A proline in a surface loop of the target, a MEKHLA domain-containing protein from an Actinomycetota bacterium, offers its compact, nonpolar ring to a nanobody. The interfaces described here are generated by models, and every effect on binding is predicted from them rather than measured.

Target sequence: MTSLDPGEWRRLIAASYALALGEELCAPDDLDDFSGVVLCHDTAADPVFVYANQAAVRLWQRPLLGTPSRLTAPPEARSERAAALNSQTVVRGYTGVRIAASGRRFRILDATVWPVTDEQGTVCGQAAVFDSTEPVEG

Starting nanobody: QVQLVESGGGLVQPGRSLRLSCAASGYTISSKVSAWYRQAPGKQRELVASILSDGTTYYADSVKGRFTISRDNGKNTVYLQMNSLKPEDTAVYYCNVDNESYWGQGTQVTVSS

Numbering runs sequentially along each chain. The proline is target P63, which lies against binder V33, L47 and S50. Nearby, binder Y37 hydrogen-bonds to the backbone of target L65, whose other neighbors include binder W103. CDR2 covers target Q61, R62 and A101, while CDR3 reaches a charged patch, where binder E100 forms a salt bridge with target R10 close to target D32. Each candidate is compared with its parent sequence, the best design so far.

## Candidate 1: Y58H+S101N

In CDR2, Y58 hydrogen-bonds to target R62 and rests against R62 and A101; in CDR3, S101 grazes target R10. Y58H+S101N is predicted to underperform the parent sequence by a wide margin. No reliable pose emerges, perhaps because histidine offers less nonpolar surface.

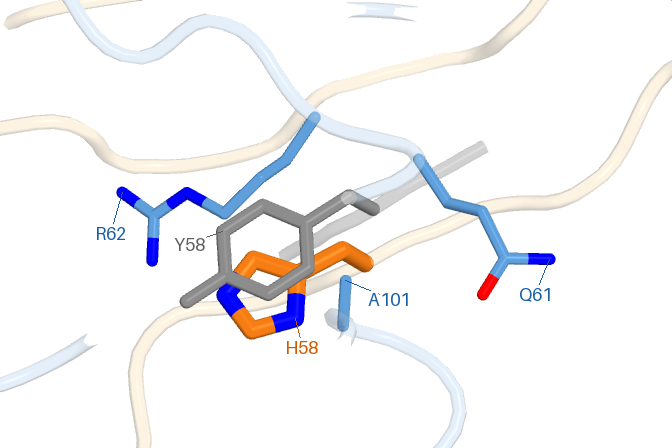
Y58H is shown with the old side chain in gray, the new one in orange, and target Q61, R62 and A101 in blue. Throughout, dashed lines are the polar contacts of just the one model drawn; the discussion ignores those that don't recur across predictions.

## Candidate 2: Y58F+D98G

These mutations remove the hydroxyl of Y58, beside target R62, and the side chain of CDR3 residue D98, which brushes target Q54. Calculations indicate that the pair favors complex formation, and it becomes the parent sequence.

F58 still lies against target R62 and A101, so the hydrogen bond appears dispensable. G98 makes no lasting contact, but binder K32 gains a salt bridge to target D33, and binder V33 reaches target V57. Removing an acid may help near this acidic patch, although neither mutation is tested alone.

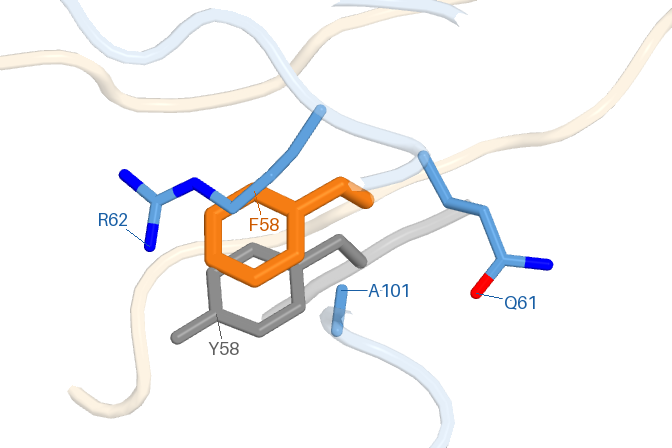
Y58F is shown beside target Q61, R62 and A101.

## Candidate 3: V33W+N99S

V33 in CDR1 sits against target V57 and P63. N99 in CDR3 lies along target D32, N53 and Q54, hydrogen-bonding to D32 and the A52 backbone. Modeling suggests that V33W+N99S greatly loosens binding. No dependable complex forms; tryptophan may be too large for the space, or serine too short.

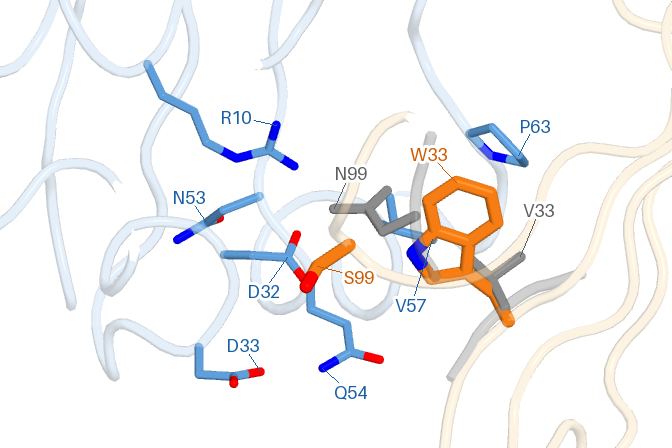
V33W+N99S is overlaid on the parent's pose, near target D32, N53, Q54, V57 and P63.

## Candidate 4: T56I+E100F

T56 in CDR2 skims target Q61, and E100 leans on target L65. T56I+E100F is predicted to fall far short of the parent sequence. The nanobody finds no settled position, possibly because a phenyl ring is ill suited to the neighborhood of target R10 and D32.

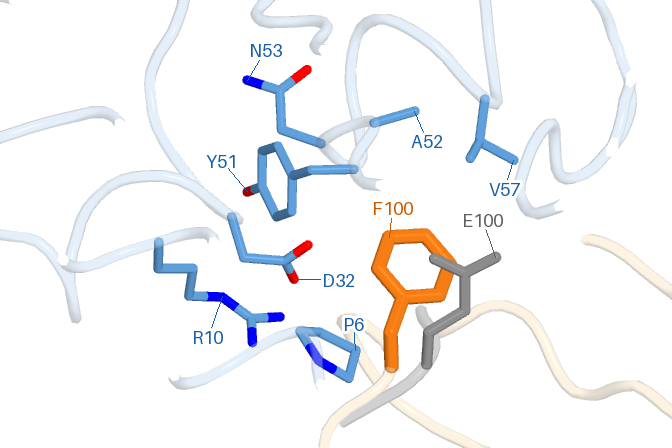
E100F is overlaid on the parent's pose, near target P6, R10 and D32.

## Candidate 5: K32N+N99V

K32 in CDR1 forms salt bridges with target D32 and D33 and touches Q54, while binder N99 hydrogen-bonds to target D32 and the A52 backbone. Calculations indicate that K32N+N99V strongly favors complex formation, and both mutations join the parent sequence.

N32 now hydrogen-bonds to target Q54. V99 fits against target D32, N53 and Q54, and both V99 and E100 gain backbone hydrogen bonds to target R10. Branched valine may steady CDR3 in a shape that suits the arginine, while exposed salt bridges are often worth little in water. The credit belongs to the pair.

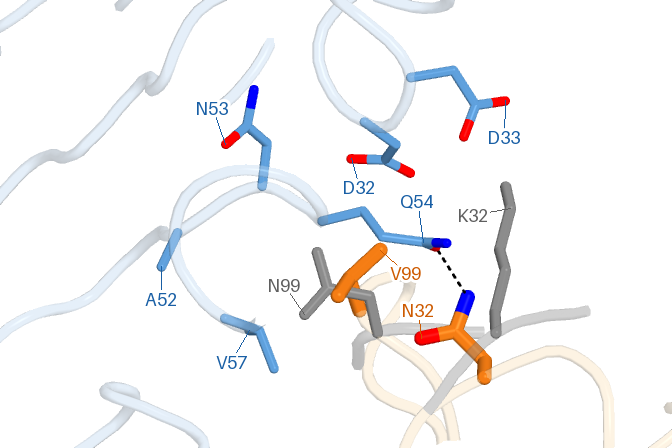
K32N+N99V is shown with target D32, D33, A52, N53, Q54 and V57.

## Candidate 6: F58S+E100D

F58 covers target R62 and A101; E100 makes its backbone bond to target R10 near the like charge of target D32. Modeling suggests that F58S+E100D weakens binding sharply. No credible pose results. Serine gives up the ring, and aspartate keeps the charge on a shorter arm, so either could be responsible.

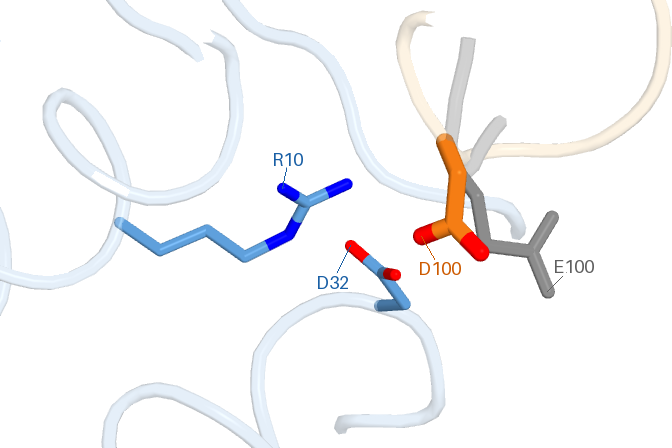
E100D is overlaid on the parent's pose beside target R10 and D32.

## Candidate 7: N32Y+F58Y

Tyrosines replace N32, the hydrogen-bond partner of target Q54, and F58, which meets target R62 and A101. The candidate is predicted to perform far below the parent sequence, and its placement is uncertain. Since the starting nanobody docks with Y58, the bulk of Y32 seems the likelier obstacle to docking.

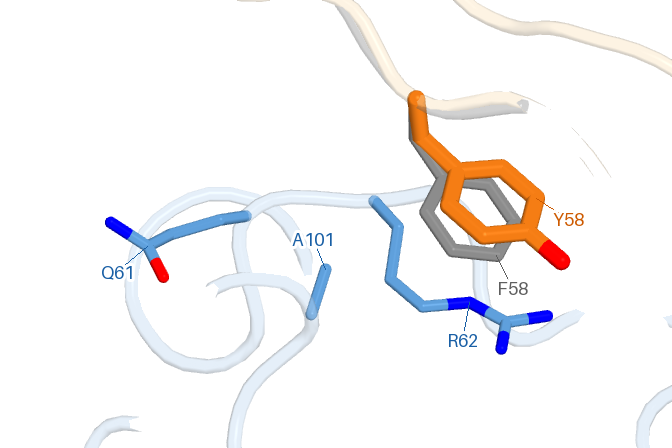
F58Y is overlaid on the parent's pose beside target Q61, R62 and A101.

## Candidate 8: T56Y+S101T

Both positions are peripheral: T56 brushes target Q61, and S101 grazes target P6 and L65. Calculations indicate that T56Y+S101T strongly disfavors complex formation.

Y56 lies against target Q61, A101 and S102 and hydrogen-bonds to the S102 backbone, while T101 skims target R10 and D32. Binder E100 gains contact with target L65, but Y37 and E100 lose their hydrogen bonds, and V99 leaves target D32. The new grip at the rim may displace the rest of the interface.

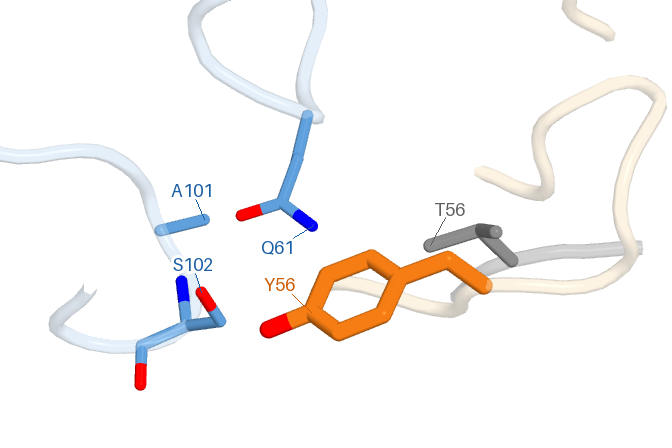
T56Y is shown with target Q61, A101 and S102.

## Candidate 9: L52W+E100Y

L52 in CDR2 rests on target Q61, and E100 holds target R10 through a backbone bond. Modeling suggests that L52W+E100Y loosens binding severely. No trustworthy arrangement appears, and either large ring could be crowding the surface.

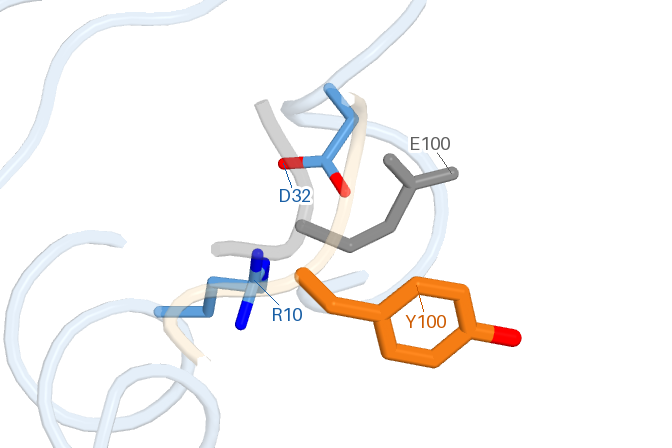
E100Y is overlaid on the parent's pose beside target R10 and D32.

## Candidate 10: S31D+S50A

S31 in CDR1 lightly touches target Q54, and S50 in CDR2 abuts target P63. S31D+S50A is predicted to underperform the parent sequence badly.

The new residues keep those contacts, and binder N32 settles against target Q54, but E100 loses its bond to target R10. An added acid may be unwelcome near target D32 and D33, though the local contacts do not explain so large a loss.

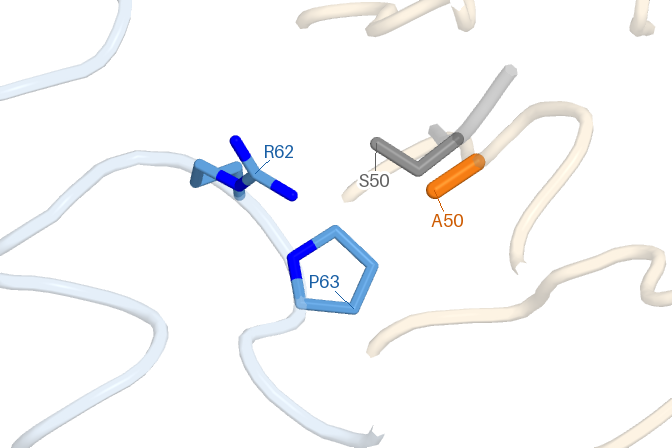
S50A is shown beside target R62 and P63.

## Candidate 11: F58H+S101R

F58 lies over target R62 and A101, while S101 only skirts target P6 and L65. Calculations indicate that F58H+S101R makes complex formation much less favorable.

R101 forms salt bridges with target D29 and D32 but presses against the positive R10. H58 retains only target R62. Among other shifts, binder V33 leaves target P63, and N32 and Y37 lose their hydrogen bonds. The new charge pairs apparently cannot repay the disturbed fit.

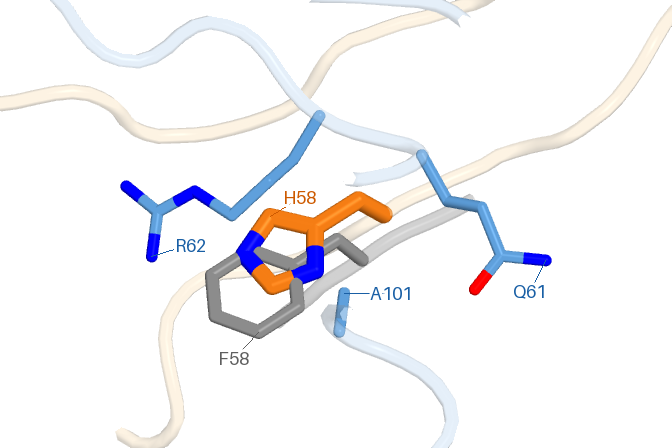
F58H is shown with target Q61, R62 and A101.

## Candidate 12: N32K+F58Y

The starting residues return in place of N32, which bonds to target Q54, and F58, which covers target R62 and A101. The modeled complex suggests much looser binding than with the parent sequence.

K32 pairs with target D33 and touches Q54, and Y58 keeps the ring's contacts. However, E100 loses its bond to target R10, and binder W103 parts from target M1. This suggests that N32, F58 or both contribute beyond the CDR3 mutations.

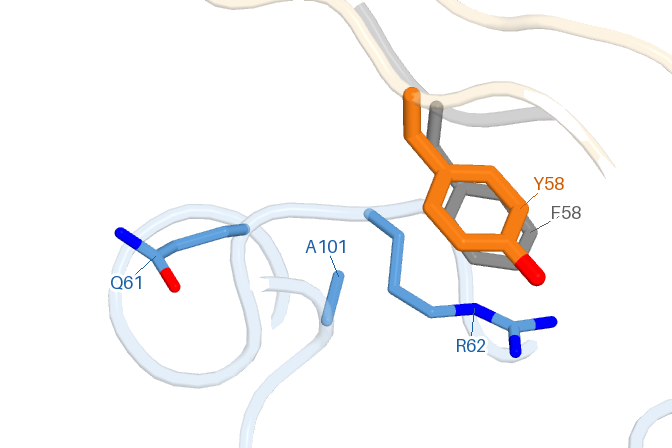
F58Y is shown beside target Q61, R62 and A101.

## Candidate 13: L52Y+E100D

L52 contacts target Q61, and E100 sits by target R10 and D32. L52Y+E100D is predicted to trail the parent sequence by a long way. With no reliable pose, crowding by tyrosine cannot be told apart from an effect of the shorter acid on CDR3.

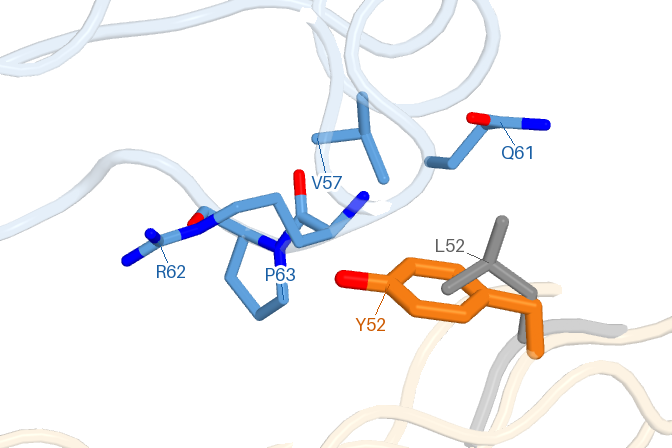
L52Y is overlaid on the parent's pose near target V57, Q61, R62 and P63.

## Candidate 14: S31N+L52M

S31 grazes target Q54, and L52 leans against target Q61. Calculations indicate that S31N+L52M disfavors complex formation.

N31 remains marginal, while M52 reaches target V57 as well as Q61. Binder E100 loses its bond to target R10, and W103 its contact with target M1. Flexible methionine may fit more easily than an aromatic ring, which would account for a milder loss than in candidates 9 and 13.

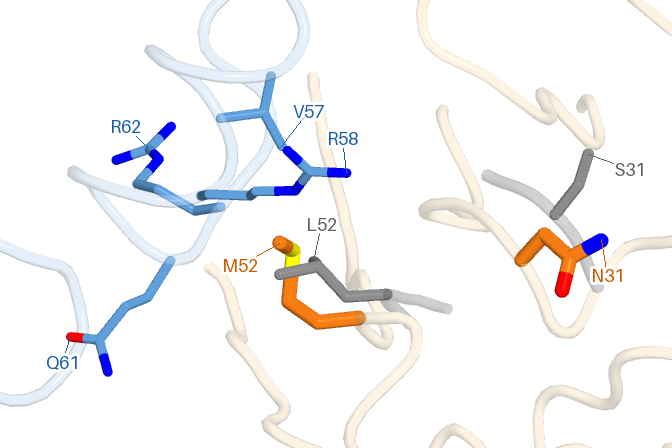
S31N+L52M is shown with target V57, R58, Q61 and R62.

## Candidate 15: N32D+T56L

N32 hydrogen-bonds to target Q54, and T56 just reaches target Q61. Modeling suggests that N32D+T56L greatly weakens binding, leaving no well-defined complex. Aspartate may be repelled by target D32 and D33, and leucine may be too bulky for the rim.

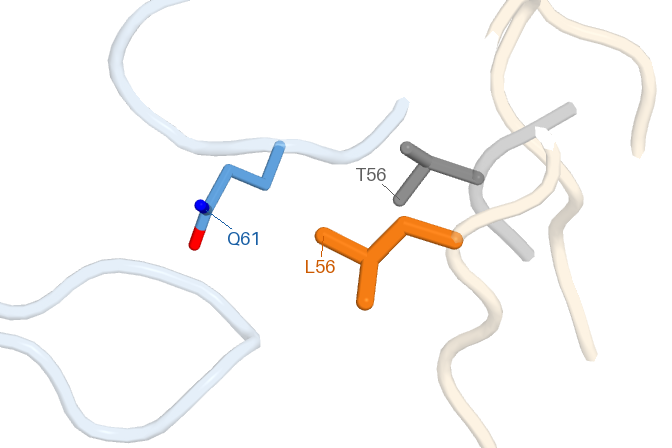
T56L is shown beside target Q61.

## Candidate 16: V33R+S50Y

Binder V33 and S50 both touch target P63, with V33 also meeting target V57. V33R+S50Y is predicted to fare far worse than the parent sequence. No convincing pose is found, plausibly because the larger side chains fill the space that the proline needs.

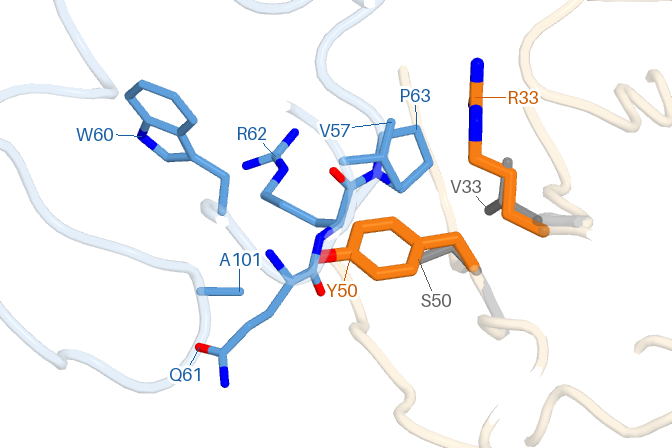
V33R+S50Y is overlaid on the parent's pose near target V57, W60, R62 and P63.

## Candidate 17: F58L+E100D

F58 rests on target R62 and A101, and E100 has its backbone bond to target R10. Calculations indicate that F58L+E100D heavily disfavors complex formation, and the pose is unresolved. Leucine may be a poor substitute for a flat ring, but E100D also accompanies the losses in candidates 6 and 13.

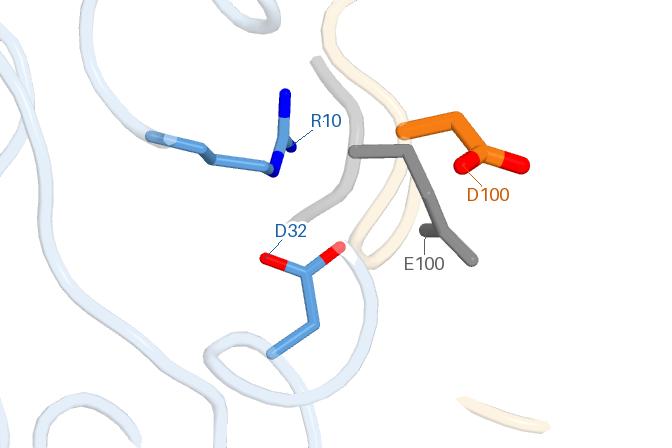
E100D is overlaid on the parent's pose with target R10 and D32.

## Candidate 18: N32T+F58Y

N32 offers its amide to target Q54, and F58 its ring to target R62 and A101. The modeled complex suggests that N32T+F58Y loosens binding greatly.

Y58 keeps the ring's contacts and hydrogen-bonds to target R62, but T32 has no stable partner, and E100 loses its bond to target R10. Threonine may be too short to reach target Q54.

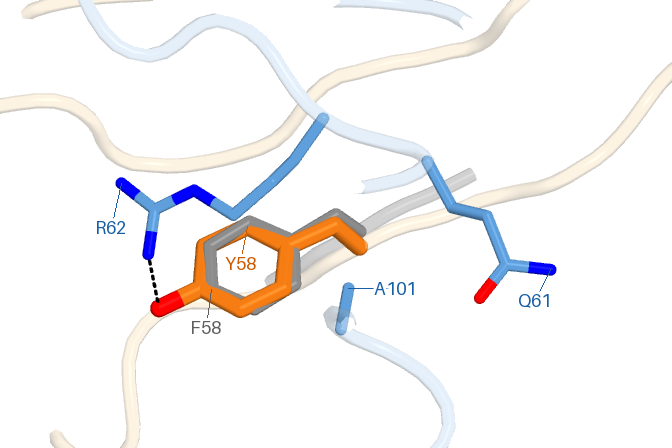
F58Y is shown with target Q61, R62 and A101.

## What the target asks of a binder

The best design overall is candidate 5, which carries K32N+Y58F+D98G+N99V and is predicted to bind far better than the starting nanobody, with a confidently modeled interface.

Final sequence: QVQLVESGGGLVQPGRSLRLSCAASGYTISSNVSAWYRQAPGKQRELVASILSDGTTFYADSVKGRFTISRDNGKNTVYLQMNSLKPEDTAVYYCNVGVESYWGQGTQVTVSS

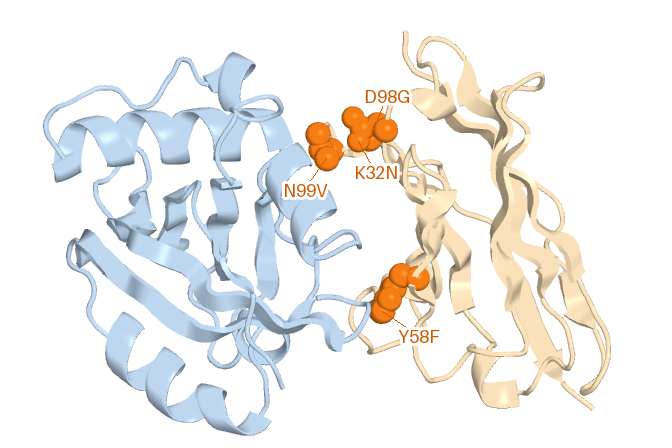
The whole final complex shows the target in pale blue, the binder in pale orange, and side chains that differ from the start as orange spheres.

Because the mutations come in pairs, preferences at single positions remain inferences. The predictions favor compact V33 and S50, with L47, around target P63, leucine at binder position 52 against target Q61, and phenylalanine at 58 over target R62 and A101. On the polar side, they favor a neutral amide at binder position 32 for target Q54, and G98, V99 and E100 in CDR3, with backbone hydrogen bonds to target R10. In the framework, Y37 bonds to the backbone of target L65 and joins R45 and W103 against target M1.

The predictions argue against bulky replacements at binder positions 32, 33, 50, 52 and 56, added acids in CDR1, and aromatic residues or aspartate at 100. They favor preserving the hydrogen bonds to target R10 and L65 over adding salt bridges or contacts at the rim.